Minibinder swaps against Toxin YoeB

The target is Toxin YoeB from the Patescibacteria group.

Target sequence: MNICPLRKDLQKILEKYDIENKFIKQKRLFESDSFYPSLHTEKLQPTHLNIYSFRIDKKYRAIFIVTKNRDAEIIDINMHYQ

Starting binder: SEVEELLAAAEAAAAEPDAKRQKQALKSVHKRWRQIRRADPSLKEPTKEVEVILMDDALNFGFNGNQ

This is the structural model for those sequences.
């Protein structure tokens, strides 16, 4: 599943947290296989909203939706809890 | 075609009412999906709908292989 071009505000968040290279690595894995084990791809609650996440590193996750073209659009970058 | 058969299998698996049978059927679909795309990378686009079906299931069953 391809990832849409990243919004500029999200790119700045990656830079702020110094996780750009980790995101690039995880993006390549996701585009090859969105179920690659280290991604820990999840569907977020409430499940009817169809919002998903994959792990960037130990602290951060990319939050995404699936577009009409069946591409992943990153909508947020959040700190992973628990 | 092989892609059409895979999509039909994915739709049938997602519609399975028994959670245990659904999980098993979606694992089989996932395995076929990977095999088909590995054998012919040009099928990446035609099999996207199957990937969307599998993605919906990954969270319902924790199928993504995490611990």
């Amino acid at each position: 599943m391809n990832i849409c071009p990243l919004r500029k505000d999200l790119q700045k968040i990656l830079e702020k947290y110094d996780i750009e290279n980790k995101f690039i690595k995880q993006k390549r894995l996701f585009e090859s296989d969105s179920f690659y084990p280290s991604l820990h791809t999840e569907k977020l609650q409430p499940t009817h909203l169809n919002i998903y996440s994959f792990r960037i590193d130990k602290k951060y996750r990319a939050i995404f939706i699936v577009t009409k073209n069946r591409d992943a659009e990153i909508i947020d970058i959040n700190m992973h809890y628990q | 075609s092989e892609v059409e058969e895979l999509l039909a299998a994915a739709e049938a698996a997602a519609a399975e009412p028994d959670a245990k049978r659904q999980k098993q059927a979606l694992k089989s679909v996932h395995k076929r999906w990977r095999q088909i795309r590995r054998a012919d990378p040009s099928l990446k686009e035609p099999t996207k709908e199957v990937e969307v079906i599998l993605m919906d299931d990954a969270l319902n069953f924790g199928f993504n292989g995490n611990q």

All structures and binding effects described here are computed, not measured.

Mutant 1. The starting binder, as the first parent sequence, receives p.Met55Ile, p.Asp56Thr and p.Asn64Gln. In its helix 4, Met55 rests against target Met1, Tyr52 and Phe64, and Asp56 grazes target Lys43, Asn50 and Tyr52; its loop residue Asn64 meets target His40. The mutant scores far below the parent. No reliable binding pose emerges, and the three effects cannot be separated.

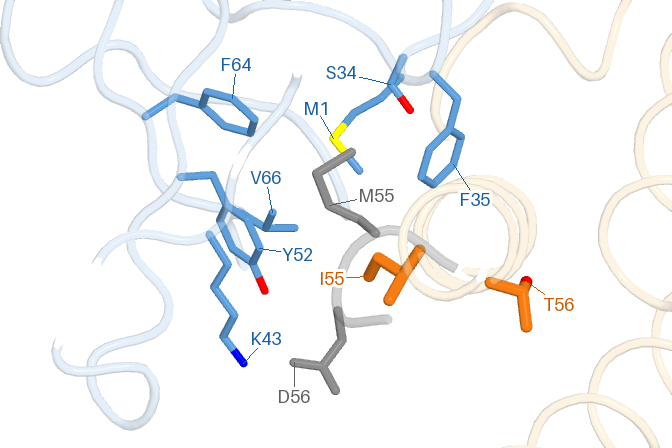
Swaps p.Met55Ile and p.Asp56Thr overlaid on the parent's pose, with old side chains gray, new ones orange and target residues, including Met1, Lys43 and Tyr52, blue. Dashes in these pictures mark polar contacts in a single prediction; a bond that most other predictions lack is treated as absent in the text.

Mutant 2. The swaps are p.Arg37His, p.Lys48Glu and p.Asp56Thr. Binder Arg37 in helix 2 brushes target Glu31 and Ser32, binder Lys48 in helix 4 lies against target Arg70 and forms a salt bridge with Asp71, and binder Asp56 makes only glancing contact. The result is a large predicted loss. The binder cannot be placed confidently, so contacts offer no explanation.

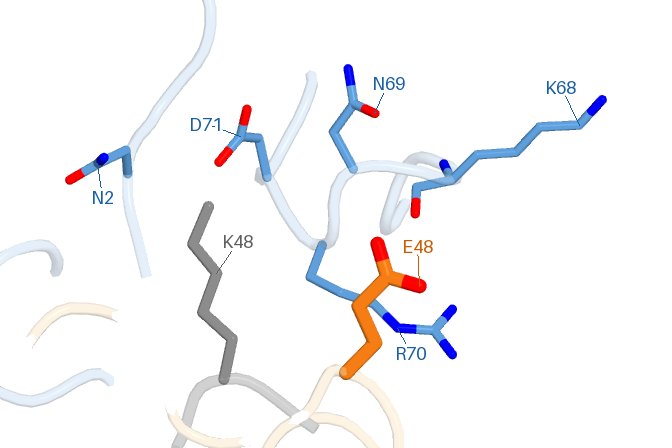
Swap p.Lys48Glu overlaid on the parent's pose, near target Asn2, Arg70 and Asp71.

Mutant 3. Alone, p.Met55Trp enlarges the binder side chain that meets target Met1, Tyr52 and Phe64. The calculation disfavors it. The pose becomes uncertain, perhaps because a rigid indole fits poorly where flexible methionine can bend.

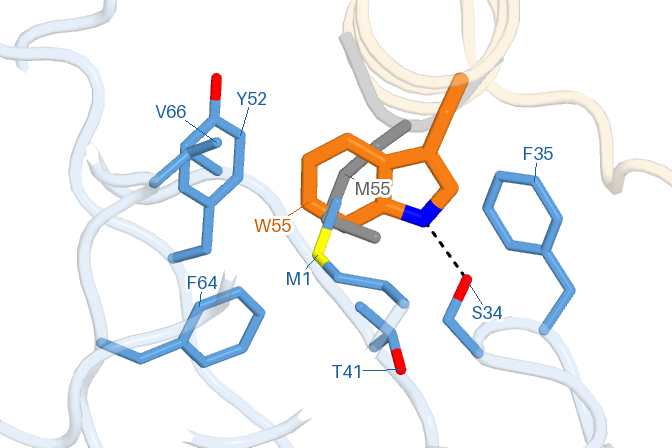
Swap p.Met55Trp among target Met1, Phe35, Tyr52 and Phe64.

Mutant 4. Helix 4 takes p.Glu49Ala, p.Glu51Arg and p.Met55Leu. Binder Glu49 forms a salt bridge with target Arg70, binder Glu51 hydrogen-bonds to the target's Ser34 and Met1 backbone, and binder Met55 occupies its hydrophobic patch. This combination is strongly disfavored. It yields no dependable pose; removing two interacting carboxylates may contribute, as may the branched leucine.

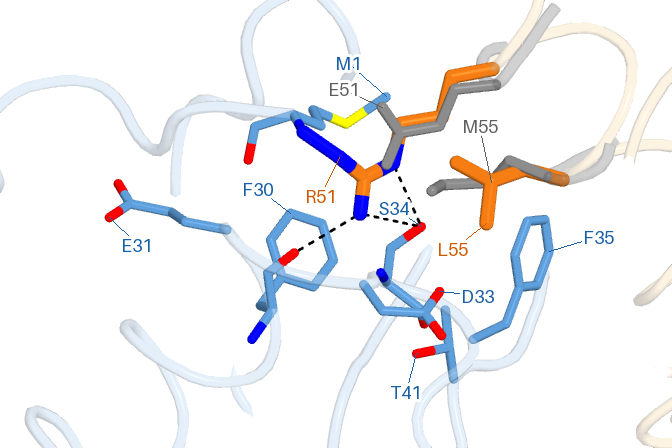
Swaps p.Met55Leu and p.Glu51Arg near target Met1, Ser34 and Phe35.

Mutant 5. Together, p.Arg34His, p.Glu49Phe and p.Asn64Met replace a helix 2 salt bridge partner of target Asp33, the partner of target Arg70 and the loop residue on target His40. A large predicted loss follows. The placement is unreliable, plausibly because two charge pairs are disrupted at once.

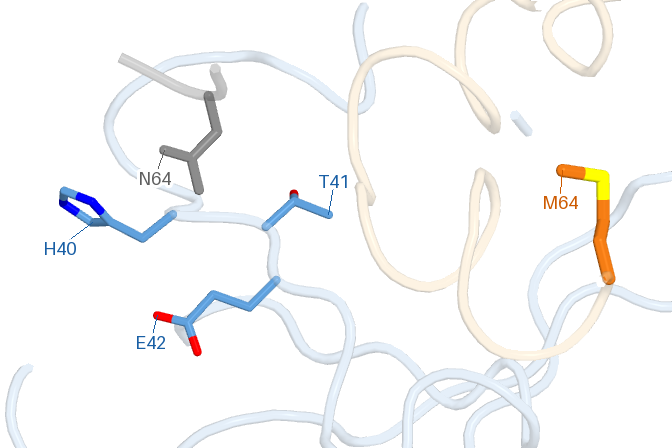
Swap p.Asn64Met overlaid on the parent's pose, beside target His40, Thr41 and Glu42.

Mutant 6. The swaps are p.His30Leu in helix 2 and p.Asp56Asn and p.Asp57Asn in helix 4. Binder His30 leans on target Phe35, Asp56 only skims the target, and Asp57 has no lasting contact. The mutant scores far above the parent and becomes the new parent sequence. Binder Leu30 keeps the Phe35 contact and Asn57 remains uninvolved, while Asn56 gains a backbone hydrogen bond with target Lys43 and a hydrogen bond to target Tyr52. These bonds, a more hydrophobic partner for Phe35 and the reduced negative charge could each help, but none is tested separately.

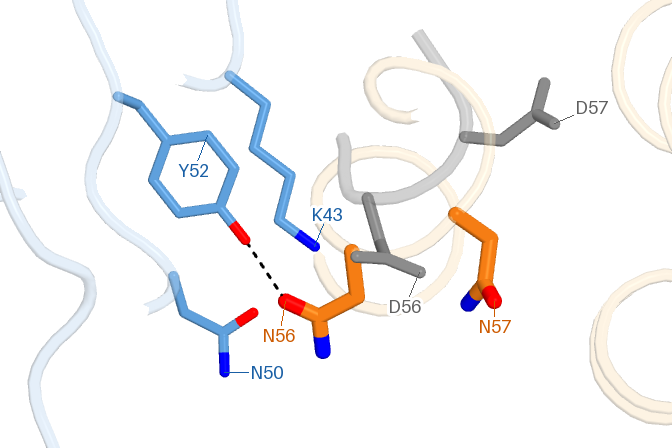
Swaps p.Asp56Asn and p.Asp57Asn with target Lys43, Asn50 and Tyr52.

Mutant 7. Next come p.Leu30Arg, p.Trp33Leu and p.Asn56His. In binder helix 2, Leu30 touches target Phe35 and Trp33 covers target Asp33 and Phe35; binder Asn56 bonds to target Lys43 and Tyr52. The predicted loss is large. Binder Arg30 touches target Phe35 and bonds to its backbone, but Leu33 disengages and His56 loses the Tyr52 bond. Hydrogen bonds from binder Arg34 and Arg37 to the target backbone also vanish, suggesting that helix 2 is less well seated.

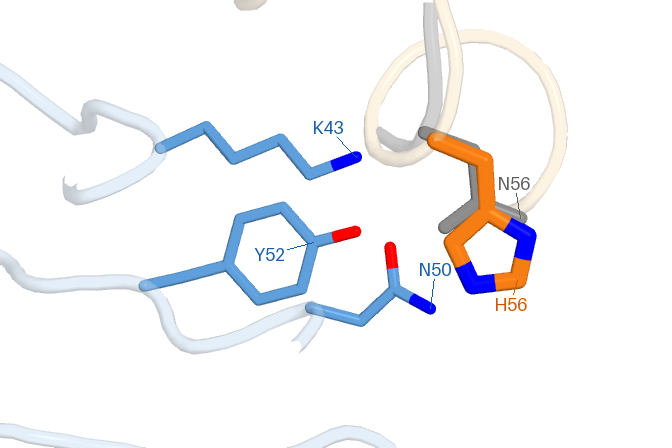
Swap p.Asn56His with target Lys43, Asn50 and Tyr52.

Mutant 8. This mutant combines p.Arg37Lys, p.Met55Tyr and p.Asn56Met. In the parent, Arg37 bonds to the target's Ser32 backbone, Met55 contacts target Met1, Phe35, Tyr52 and Phe64, and Asn56 bonds to target Lys43 and Tyr52. The calculation strongly disfavors the set. No trustworthy pose results; crowding at position 55 and loss of the amide at 56 are possible causes.

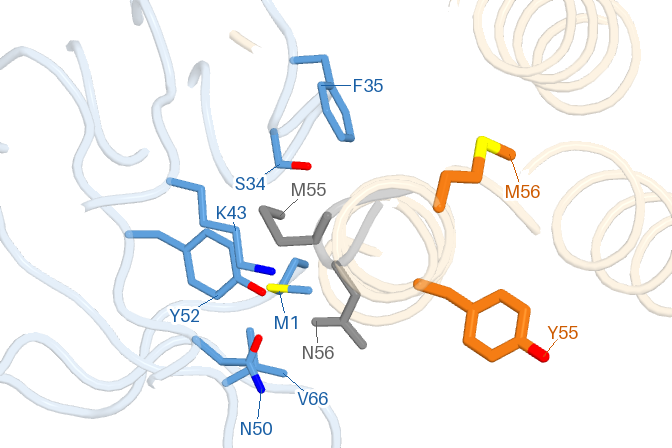
Swaps p.Met55Tyr and p.Asn56Met overlaid on the parent's pose, near target Met1, Phe35, Lys43 and Tyr52.

Mutant 9. In helix 4, p.Val52Trp replaces a small side chain lying against target Arg70. It scores about level with the parent, which is retained. Binder Trp52 reaches target Val66 as well as Arg70, and binder Asn56 adds a hydrogen bond to target Lys43. The site appears to accept bulk without benefiting from it.

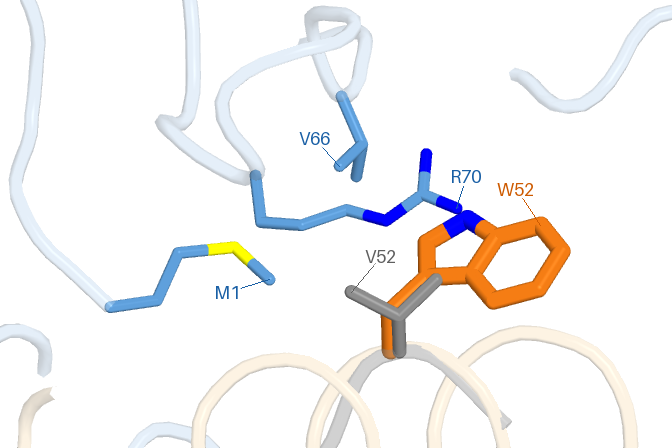
Swap p.Val52Trp beside target Met1, Val66 and Arg70.

Mutant 10. With p.Met55His, a polar ring replaces the chain nestled among target Met1, Phe35, Tyr52 and Phe64. The mutant scores below the parent. Binder His55 hydrogen-bonds to target Ser34 and still touches Phe35, but leaves the other three. The new bond probably cannot repay the lost hydrophobic packing.

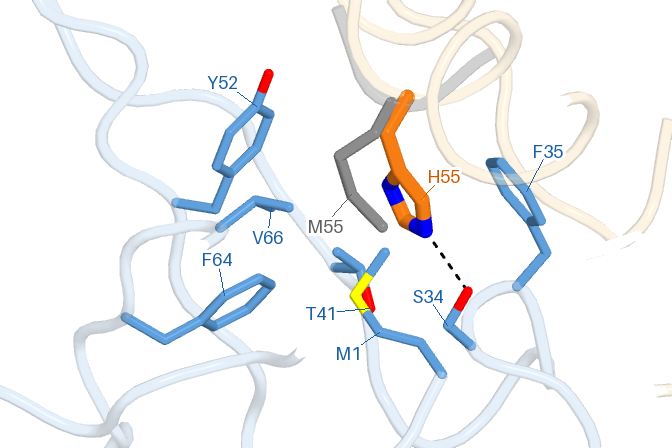
Swap p.Met55His among target Met1, Ser34, Phe35, Tyr52 and Phe64.

Mutant 11. The swap p.Glu49Tyr changes the binder's salt bridge partner for target Arg70. It brings a large predicted loss. Tyrosine lies against the arginine but offers no opposite charge, which suggests that the ion pair is what matters here.

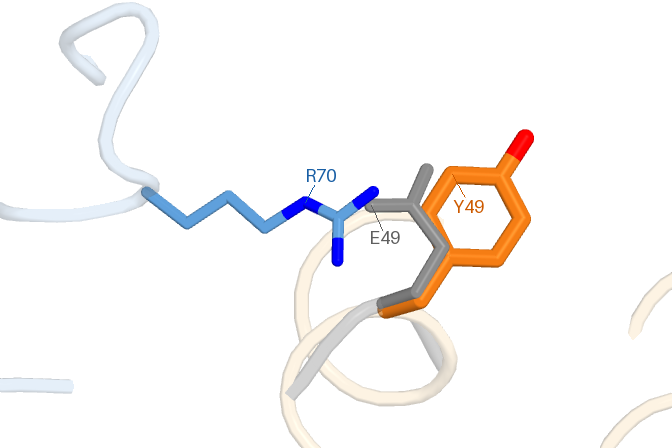
Swap p.Glu49Tyr beside target Arg70.

Mutant 12. In helix 1, p.Glu11Lys reverses the charge of a residue with no persistent target contact. This is a predicted gain, and the mutant becomes the parent sequence. Binder Lys11 also stays off the target, while binder Glu49 adds packing against target Arg70. The contacts do not clearly explain the gain; an indirect effect of charge is possible.

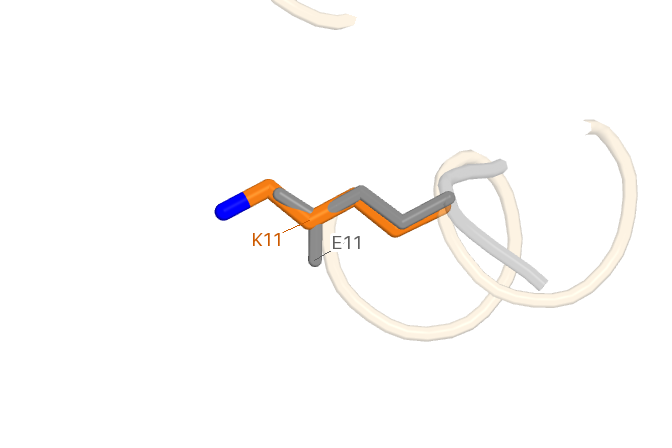
Swap p.Glu11Lys, with no target residue near enough to draw.

Mutant 13. Helix 4 receives p.Lys48Gln, p.Met55Phe and p.Asn60Tyr. Binder Lys48 pairs with target Asp71, Met55 fills a patch that now includes target Phe30, and Asn60 hydrogen-bonds to target Lys43. The mutant scores far below the parent. Binder Phe55 touches more target residues than methionine does, but Gln48 keeps only its packing on target Arg70, and Tyr60 has no stable partner. Lost polar contacts or an awkward ring fit may outweigh the wider packing.

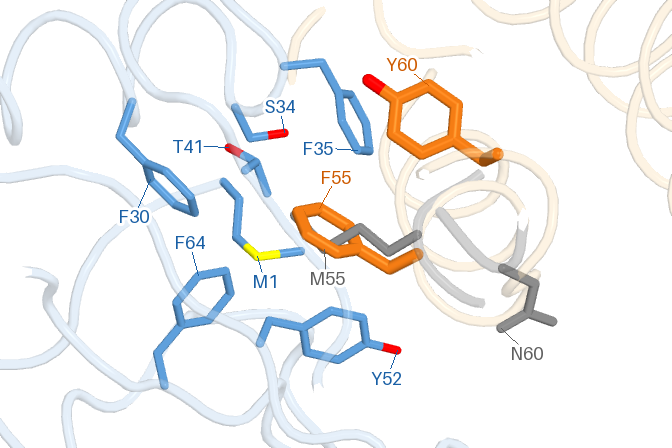
Swaps p.Met55Phe and p.Asn60Tyr with target Met1, Phe30, Phe35, Tyr52 and Phe64.

Mutant 14. The swaps are p.Lys44Gln, p.Lys48Met and p.Leu54Val. Binder Lys44 in helix 3 grazes target Glu31 and Ser32; in helix 4, Lys48 meets target Arg70 and Asp71, and Leu54 rests on target Phe35. They are strongly disfavored by the calculation. Binder Met48 and Val54 keep their packing partners, but the Asp71 salt bridge goes and binder Met55 loses target Phe30. The shorter valine may loosen this hydrophobic cluster, though its effect is not isolated.

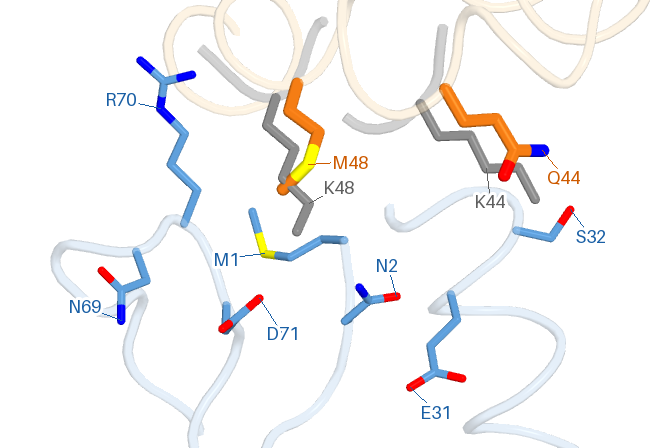
Swaps p.Lys48Met and p.Lys44Gln near target Glu31, Ser32, Arg70 and Asp71.

Mutant 15. The single swap p.Glu49Trp replaces the glutamate that both lies against target Arg70 and pairs with its charge. The predicted loss is large. No confident placement is found, and, as with tyrosine, the missing negative charge is a likely cause.

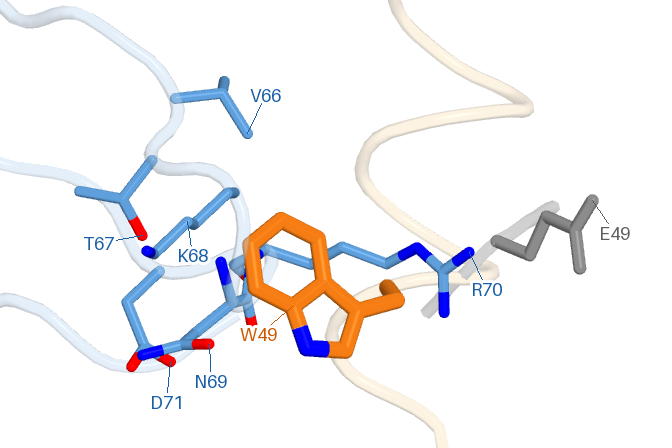
Swap p.Glu49Trp overlaid on the parent's pose, near target Val66, Arg70 and Asp71.

Mutant 16. In helix 2, p.Arg37Trp changes the residue that hydrogen-bonds to the target's Ser32 backbone. It scores below the parent. Binder Trp37 lies on target Ser32 and Asp33, binder Arg38 gains a salt bridge to that aspartate, and binder Lys44 bonds to the target backbone at Glu31 and Ser32. These additions apparently fail to replace the arginine's bond or its charge beside an acidic stretch.

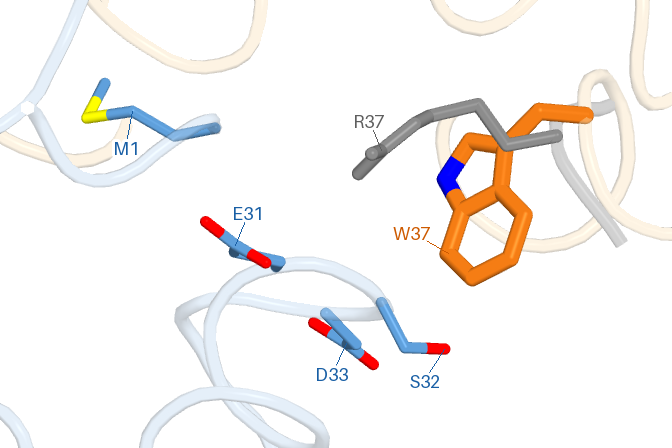
Swap p.Arg37Trp beside target Glu31, Ser32 and Asp33.

Mutant 17. With p.Leu54Tyr, an aromatic ring replaces the binder leucine on target Phe35. The calculation disfavors the swap. Tyrosine keeps that contact, and binder Lys48 and Glu51 newly touch target Met1 and Phe35, respectively, but binder Glu49 loses its packing against target Arg70. The larger ring may nudge helix 4 out of position.

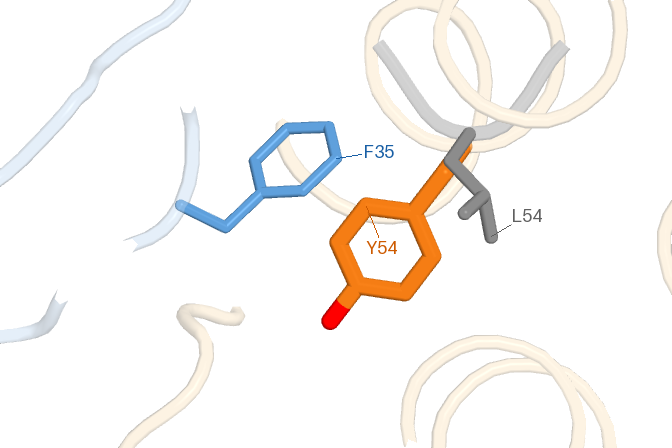
Swap p.Leu54Tyr beside target Phe35.

Mutant 18. The swap p.Arg34Lys alters the binder residue that forms a salt bridge with target Asp33 and bonds to the target's Phe35 backbone. It scores above the parent and is carried forward. Lysine preserves both interactions and also lies against Phe35, which may account for the gain.

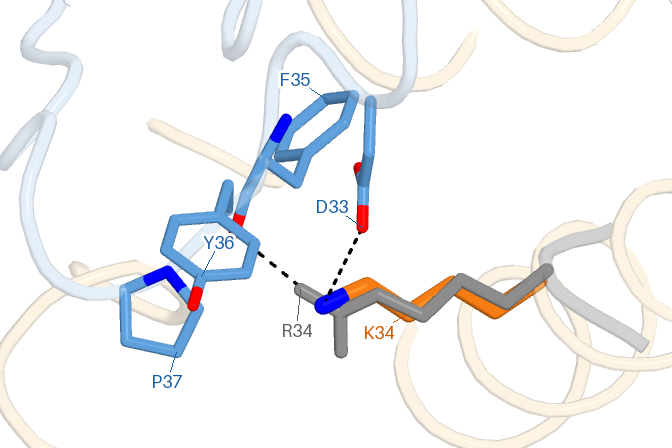
Swap p.Arg34Lys with target Asp33, Phe35, Tyr36 and Pro37.

Mutant 19. The new parent receives p.Lys34Arg, p.Lys48Glu and p.Ala58Leu. Binder Lys34 engages target Asp33 and Phe35, Lys48 engages target Arg70 and Asp71, and Ala58 in helix 4 has no regular contact. The calculation favors the set, and all three swaps are kept. Binder Arg34 retains the salt bridge and backbone bond while packing against target Asp33, and Leu58 stays off the target. Binder Glu48 still touches target Arg70 but sits near the like charge of Asp71. Elsewhere, binder Lys44 gains a hydrogen bond to target Asn2, and binder Leu59 loses target Thr41. These contacts leave the gain unexplained, but imply that the Asp71 salt bridge is dispensable.

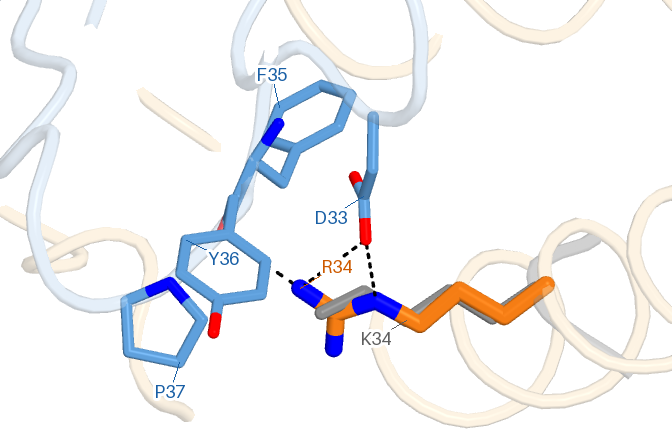
Swap p.Lys34Arg with target Asp33, Phe35, Tyr36 and Pro37.

Mutant 19 is the best design overall, scoring far above the start with a confidently predicted interface. It carries p.Glu11Lys, p.His30Leu, p.Lys48Glu, p.Asp56Asn, p.Asp57Asn and p.Ala58Leu.

Final binder: SEVEELLAAAKAAAAEPDAKRQKQALKSVLKRWRQIRRADPSLKEPTEEVEVILMNNLLNFGFNGNQ

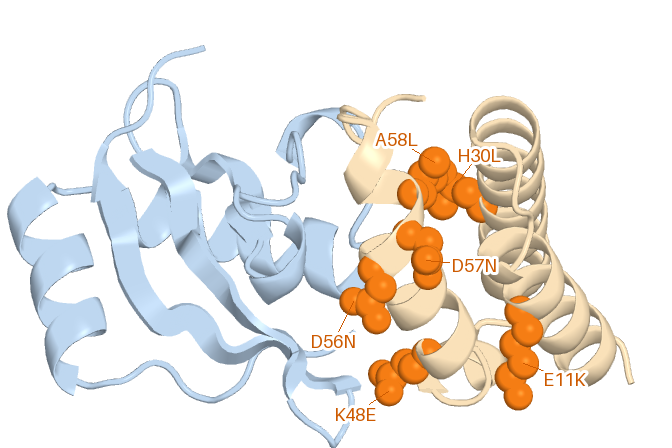
The whole final complex, with the target pale blue, the binder pale orange and side chains that differ from the start as orange spheres.

The predictions favor a binder that covers this target's hydrophobic patch with helices 2 and 4. Binder position 55 is best served by flexible methionine, reaching target Met1, Phe30, Phe35, Tyr52 and Phe64. Every mutant replacing it is disfavored, although only tryptophan and histidine are tested alone. Binder Leu30, Trp33, Leu54 and Leu59 complete the packing around target Phe35.

Around that patch, the predictions favor matched polar partners: glutamate at binder position 49 for target Arg70, lysine or arginine at 34 for target Asp33, and arginine at 37 for the target's Ser32 backbone. The best model also uses binder Glu51 to bond with target Met1 and Ser34, Asn56 with target Lys43 and Tyr52, and Asn60 with target Lys43, though none of these is varied alone. Binder position 52 tolerates bulk, and 48 can hold either charge in a suitable background. The calculations argue against aromatic swaps at binder positions 37, 49, 54 and 55, and against assuming that extra contacts mean stronger predicted binding.